# Fitting a Nanobody to a Helical Face of a Bacterial Aminopeptidase

A surface that mixes acidic and nonpolar side chains poses a chemical problem: a binder must cover the nonpolar atoms without stripping water from charged groups and leaving them unpaired. The site considered here, a largely helical face of a probable cytosol aminopeptidase from bacteria, was such a surface.

Target sequence: MMTMKCDMGGAAAVIGAMSVLKDLGVGCRVRAFVPMTDNMLGGDATRPGDVLKIRNGKTIEVLNTDAEGRLILADALSLASEAKPDAMIDLATLTGACMVALGPKIAGLMGNNDSWIEQIEAASDLTGERVWHLPLPADYRKQVESSVADMKNIGGPHGGALTAGLILQEFVADGIPWAHLDIAGPAFTDSDDAEITKGGTGFGVRLLAELAANFSAP

Starting nanobody: QVQLAESGGGLVQAGGSLRLSCAASGRTDSLATMGWFRQAPGKERDFVAGIVVSSGLTYYADSVKGRFTITRDNYKNTLYLQMDSLKPEDTAVYYCKGVTKDSRTGARTSVWGQGTLVTVSS

Predicted starting complex, target first:
Amino acid sequence: MMTMKCDMGGAAAVIGAMSVLKDLGVGCRVRAFVPMTDNMLGGDATRPGDVLKIRNGKTIEVLNTDAEGRLILADALSLASEAKPDAMIDLATLTGACMVALGPKIAGLMGNNDSWIEQIEAASDLTGERVWHLPLPADYRKQVESSVADMKNIGGPHGGALTAGLILQEFVADGIPWAHLDIAGPAFTDSDDAEITKGGTGFGVRLLAELAANFSAP
Amino acid sequence: QVQLAESGGGLVQAGGSLRLSCAASGRTDSLATMGWFRQAPGKERDFVAGIVVSSGLTYYADSVKGRFTITRDNYKNTLYLQMDSLKPEDTAVYYCKGVTKDSRTGARTSVWGQGTLVTVSS
């Protein structure tokens, strides 16, 4: 079973991919979790300094209310982990740092499993929706340590794409292959051969569809 | 650099078979992913099949699953597409694609062959 997760910015890619998979008779089971509203845990009541409890029981100190996308994803990843999928992928317009580092045409790819990352890189190669593999360095975890919660929702001034990924990783159950695509920057590839503007959907539709249609459990 | 050269296209009756070849030359040890694409007249270039060089994992478009088989001969650096049970809808120019990965930087670069025409008559 493959699970796709997204924030509101990734919703178009996931919805577009799911509509194609149903028509194609995909041979693996796919579950998609798409937030369709701004209704989130701790929603409009969240203030700097608040401590929120996520579905998996871990707590997050909220120090930046503009970084609430990772809070929504934390709950979604916790929920998805309960289904014990064979692999998970999440797509989010998560960090400006990723756009600064990779520009507007390349998504940041992070994950915990080399075989899963390889499949995603191959889907990227075959669709032309470009990704770049970024690390999840364990020593950056200190940037998100909290004195009052299990972690903070933001790290220090540098490496924001990586610390956001480290935060999300805490909500993936042990042993589940997982990848994170920070799609904050990518635009469609401008190519005569790989017209991506068909349907007018966001980055990720063709990559997710290819990945699901040819899924091999990591 | 990597260069790709396709061959094996031609005219075949519906229900027939063809085998396409894509010979890779140059720095072929940098190839990470290879694939076949096709472009029918007046249509966009569509994915057909792909293979991950290191693991041998294969990918197929739904329209060709069960009829087409992608394989690669690692020693000859040649990608193959065995096309069985051909239909008139399979008529297209078929292109080989390779994606190289620089071992130092991780940079990925696409290269394409010139294409080979497959015509399936009804």

All structures and binding effects described here were computed, and none was measured. Residues are numbered sequentially along each chain, without an antibody numbering scheme, and belong to the nanobody unless labelled as the target's. Each candidate was made from, and compared with, the best design so far, called the reference.

## The CDR2 surface and the CDR3 edge

The first candidate carried L57F in CDR2, and its predicted affinity was higher. Phenylalanine lay against target Q119 and S216, as leucine had, while Y59 lost contact with target E210. The flat ring may have covered the same patch more snugly. This candidate became the reference.

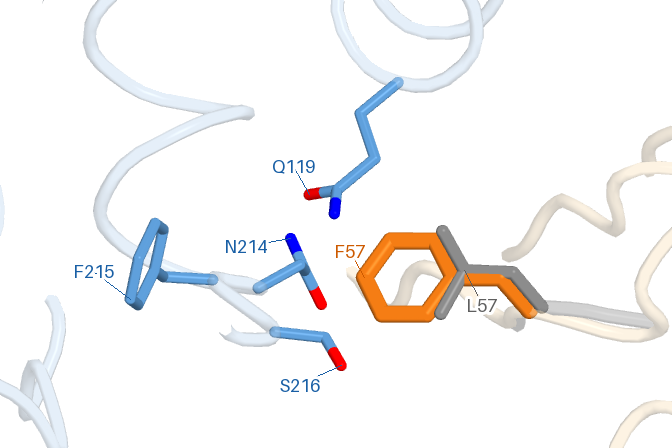
L57F beside target Q119 and S216, with the old side chain in gray, the new one in orange and target residues in blue. The close-ups each come from a single predicted structure, whose polar contacts are dashed; only those that persist from model to model count as bonds in the text.

Pairing F57L with the neighboring T58Y gave a much lower predicted affinity. In the reference, F57 rested on target Q119 and S216 and T58 only grazed target N214; the candidate could not be placed reliably. Since leucine had supported a defined complex in the starting design, the bulky tyrosine probably contributed.

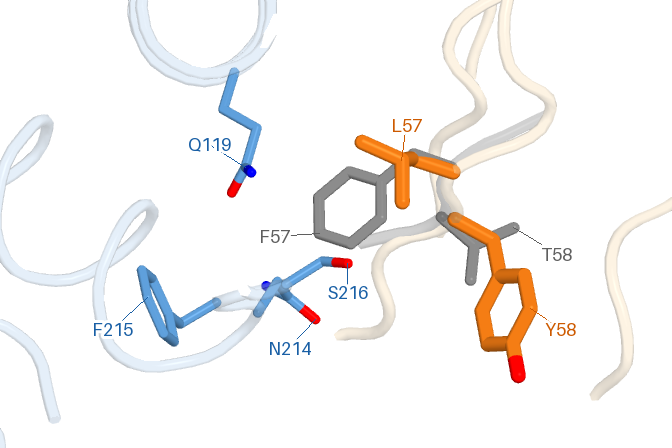
F57L and T58Y near target Q119, N214 and S216.

F57R, together with A107S in CDR3, was strongly disfavored by the calculation. Arginine formed a salt bridge with target E118 and hydrogen bonds to target S115 and S216. However, S54 lost its hydrogen bond to target E118, Y59 lost its bond to the backbone of target Q119, and S107 only brushed target W132, where alanine had packed. The new polar contacts apparently did not repay these losses.

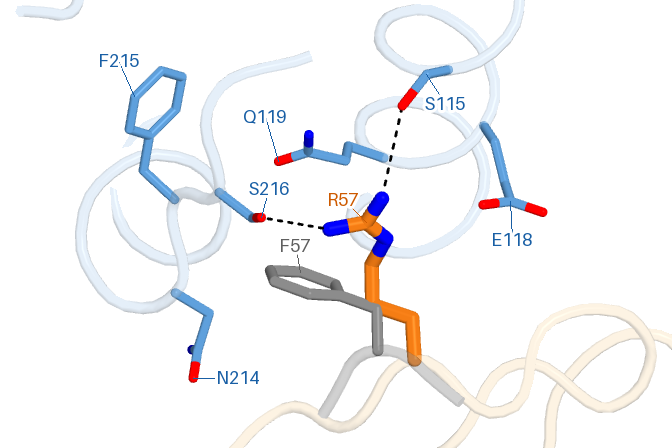
F57R among target S115, E118, Q119 and S216.

With Y59W in CDR2 and A107G in CDR3, predicted affinity was lower. Tryptophan kept tyrosine's contacts with target A122, L126 and N214, but not its hydrogen bond to the backbone of target Q119. Glycine, having no side chain, scarcely reached target W132. Either loss could have mattered.

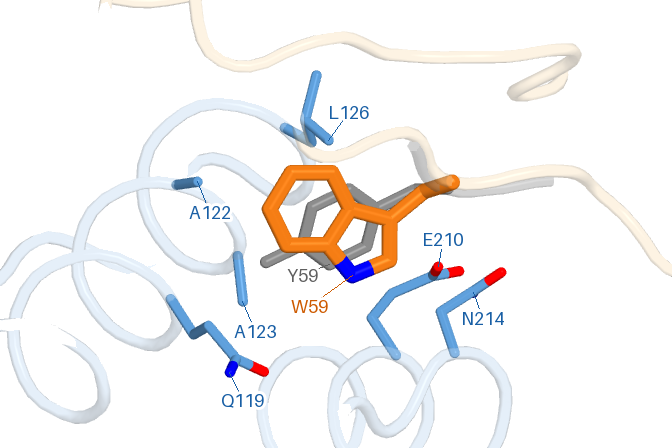
Y59W with target Q119, A122, L126 and N214.

Y59W was then tried alone, and the calculation disfavored it. The larger ring additionally reached target A123, E210 and L211, yet the hydrogen bond to target Q119 was again missing. A well-placed tyrosine hydroxyl seemed to be worth more here than extra contact surface.

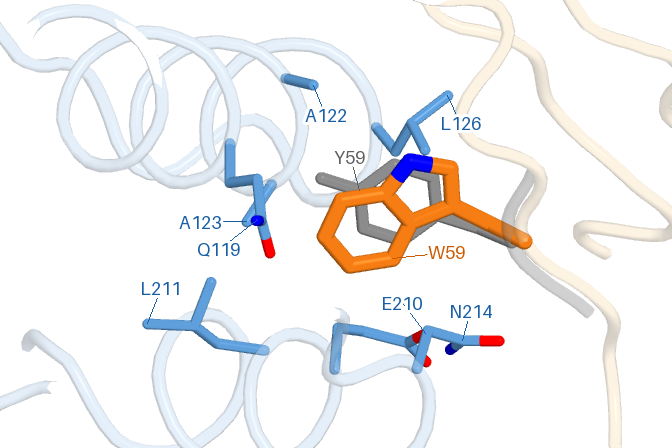
Y59W with target Q119, A123, E210 and L211.

The next candidate combined V52A in CDR2 with A107Y in CDR3 and was favored by the calculation. Alanine made only marginal contact with target E118, where valine had packed, and tyrosine merely skimmed target W132. In CDR1, T33 gained contact with target A122, while S54 lost its bond to target E118. These contacts did not readily explain the gain. Both mutations entered the reference.

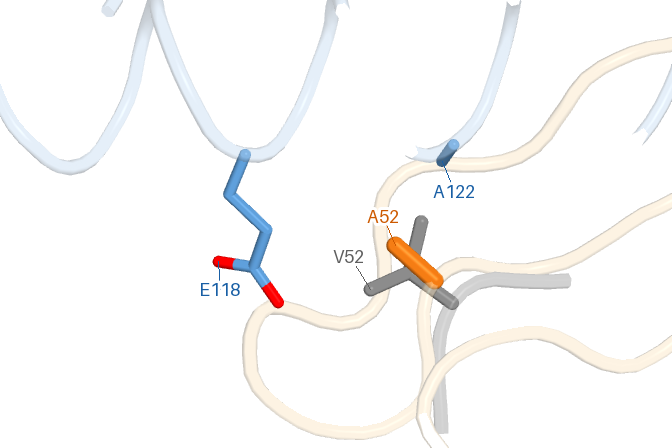
V52A beside target E118 and A122.

## The acidic patch and its neighboring leucine

Y107S and R108W, both in CDR3, lowered predicted affinity sharply. Y107 had made little contact, whereas R108 had formed salt bridges with target E121 and D125. Neutral tryptophan could not replace that charge pairing, a plausible cause, although the mutations were not separated and no dependable complex emerged.

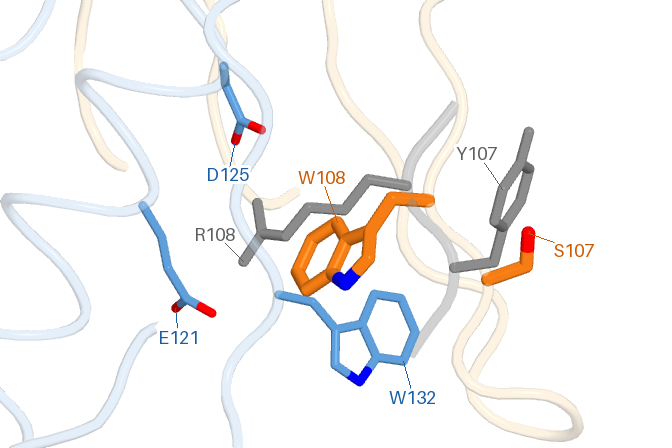
R108W and Y107S laid onto the earlier design's pose, with target E121, D125 and W132.

For G50W and T58L, both in CDR2, predicted affinity was higher. Glycine had hardly reached target L126; tryptophan lay against target D125 and L126 and hydrogen-bonded to the backbone of target A122. L58, like threonine, stayed at the fringe of target N214. Elsewhere, T33 lost contact with target L126, and K97 lost its bond to the backbone of target D125.

Filling an empty space with a ring that could also donate a hydrogen bond was a plausible benefit, but the result belonged to the pair. Both mutations were carried forward.

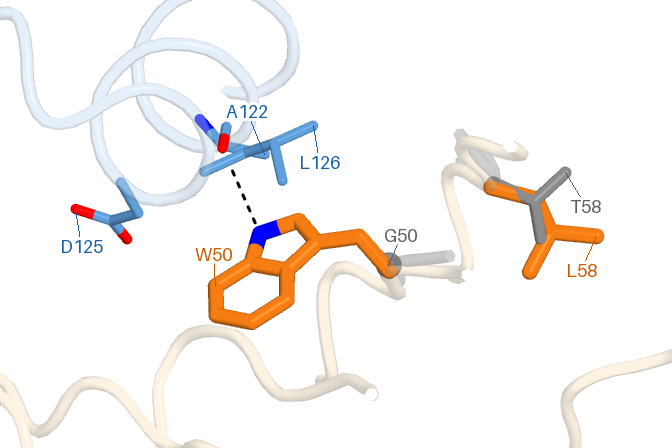
G50W and T58L, shown with target A122, D125 and L126.

## The CDR2 contacts around target Q119

The CDR2 mutations F57N and Y59L were heavily disfavored. In the reference, F57 now spanned target S115, E118, Q119 and S216, while Y59 hydrogen-bonded to target Q119 and covered target A122, A123 and L126. Removing both rings presumably sacrificed much of this packing, and the modelled binding mode became uncertain.

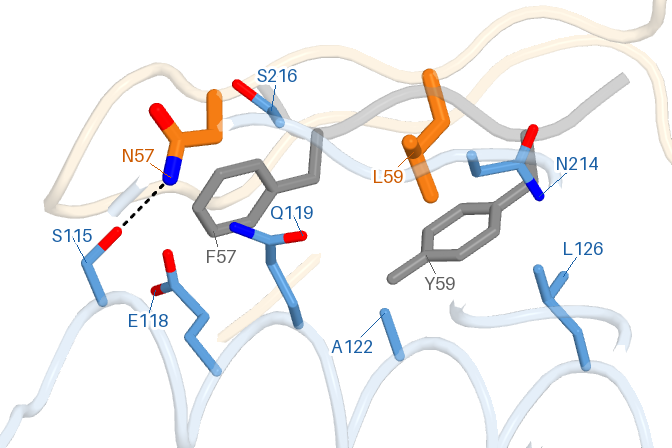
Y59L and F57N with target E118, Q119, A122 and L126.

When S55N accompanied F57K in CDR2, predicted affinity fell far below that of the reference. Asparagine lost the hydrogen bond that S55 had made to target E118. Lysine bonded to the backbone of target N214 but gave up the ring's contacts with target S115 and E118. K97 regained its bond to target D125, and Y59 lost contact with target A123. Poorer engagement of target E118 may have outweighed the added bonds.

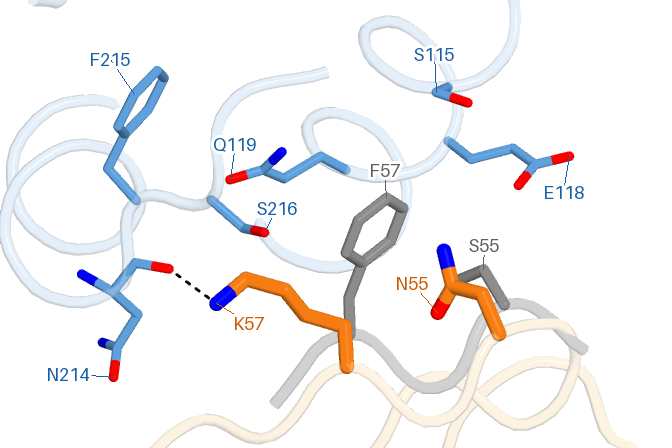
F57K and S55N near target S115, E118, Q119 and N214.

## Along the target helix from E118 to L126

A52M in CDR2 and V99H in CDR3 together gave a much lower predicted affinity. A52 had sat just within reach of target A122, and V99 had leaned on target D125. The larger replacements may have crowded the helix, but there was no trustworthy structure to confirm this.

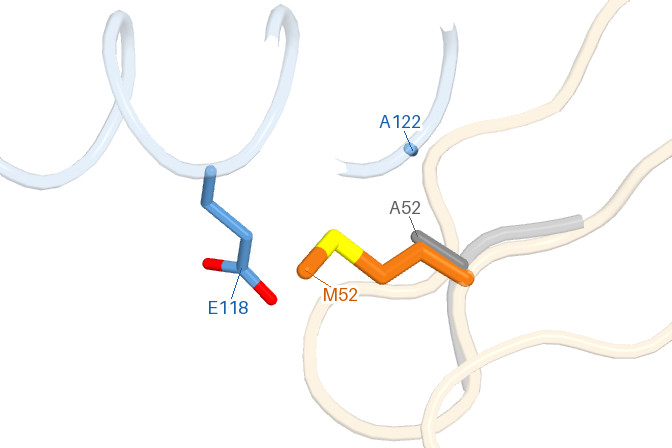
A52M laid onto the earlier design's pose, beside target E118 and A122.

A candidate bearing W50V in CDR2 and R108H in CDR3 was strongly disfavored. Its placement was unresolved, but valine could supply neither the reach of tryptophan nor its hydrogen bond to target A122. Histidine, shorter than arginine and mostly neutral, was unlikely to preserve the salt bridges to target E121 and D125.

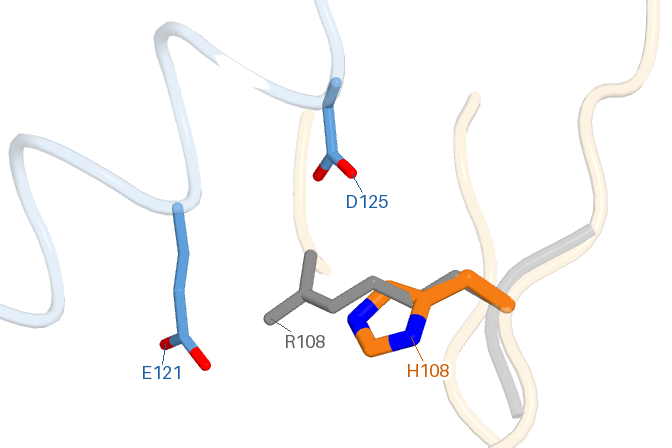
R108H laid onto the earlier design's pose, with target E121 and D125.

Introducing F57Y and Y59K into CDR2 left predicted affinity far lower. Position 57 stayed aromatic, but position 59 exchanged a ring lying over target A122, A123 and L126 for a flexible, charged chain. Burying that charge could have been costly, though without a reliable complex the added hydroxyl at 57 could not be excluded as a cause.

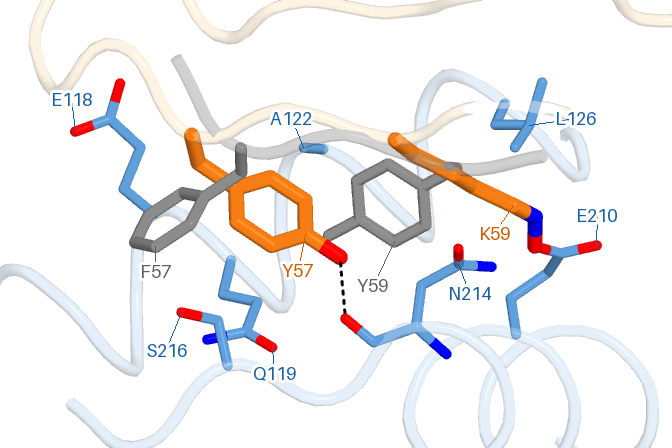
Y59K and F57Y with target Q119, A122, L126 and S216.

The single CDR1 mutation T33R was strongly disfavored by the calculation. Threonine had fitted against target A122 and hydrogen-bonded to target D125; with arginine, no convincing arrangement was found. Although its charge complemented the nearby acids, arginine was probably too long for the space.

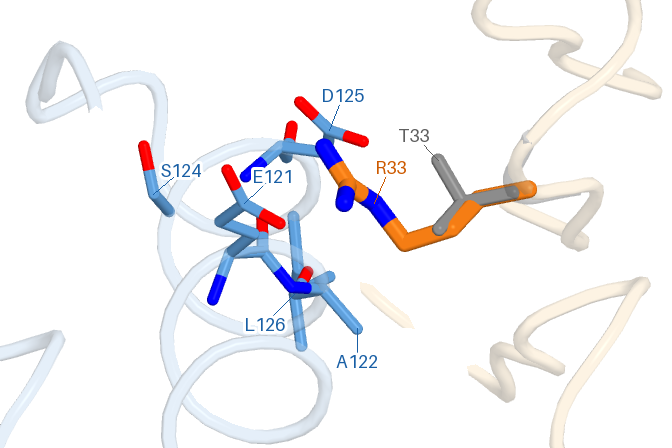
T33R laid onto the earlier design's pose, near target E121, A122 and D125.

With F57N in CDR2 and V99R in CDR3, predicted affinity was much lower. Asparagine lacked the broad face that F57 had presented around target Q119, and arginine replaced a compact contact with target D125. Lost packing, crowding or both may have been responsible, but the complex was too uncertain to tell.

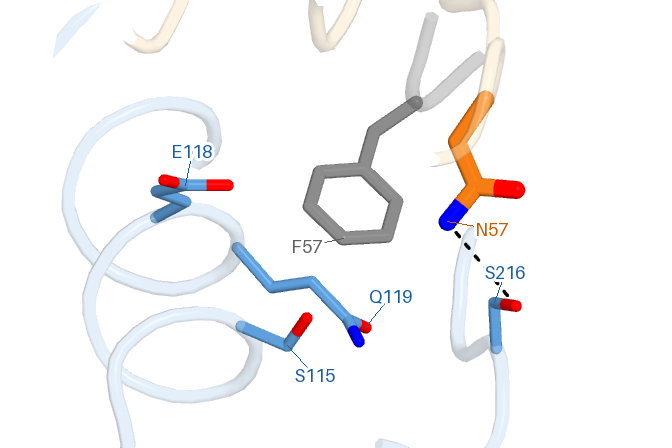
F57N with target S115, E118, Q119 and S216.

## The assembled interface

The best design carried G50W, V52A, L57F, T58L and A107Y. The calculation favored it greatly over the starting nanobody, and its interface was predicted with moderate confidence.

Final nanobody: QVQLAESGGGLVQAGGSLRLSCAASGRTDSLATMGWFRQAPGKERDFVAWIAVSSGFLYYADSVKGRFTITRDNYKNTLYLQMDSLKPEDTAVYYCKGVTKDSRTGYRTSVWGQGTLVTVSS

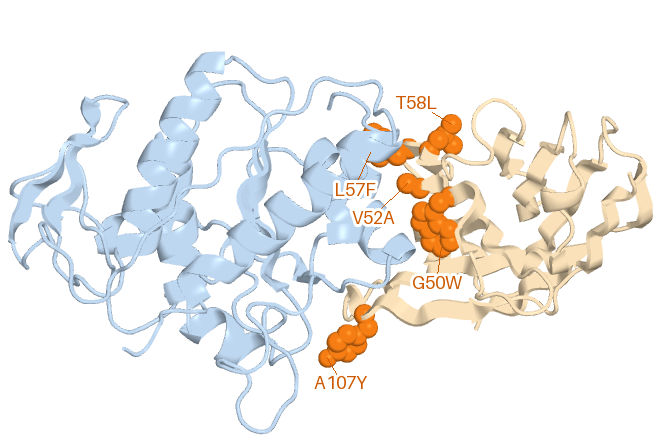
The whole final complex, with the target in pale blue, the binder in pale orange and side chains that differ from the start as orange spheres.

The predictions favored three aromatic side chains in CDR2: W50 over target D125 and L126, F57 across target Q119 and S216, and Y59 over target A122 and L126. W50 and Y59 also hydrogen-bonded to the target backbone, and framework F37 and F47 added further cover for target L126. At the acidic residues, the favored design paired R108 with target E121 and D125, placed compact T33 and V99 against target D125, and offered the S55 hydroxyl to target E118. Position 52 stayed small, and positions 58 and 107 made little direct contact.

The calculations argued against tryptophan at 59 and arginine at 33, each tested alone. Less directly, paired mutations argued against charged or small polar residues at 57, tyrosine at 58, larger residues at 52 and 99, and replacing W50, Y59 or R108. Overall, they favored close packing with well-placed hydrogen bonds over simply adding positive charge to face an acidic surface.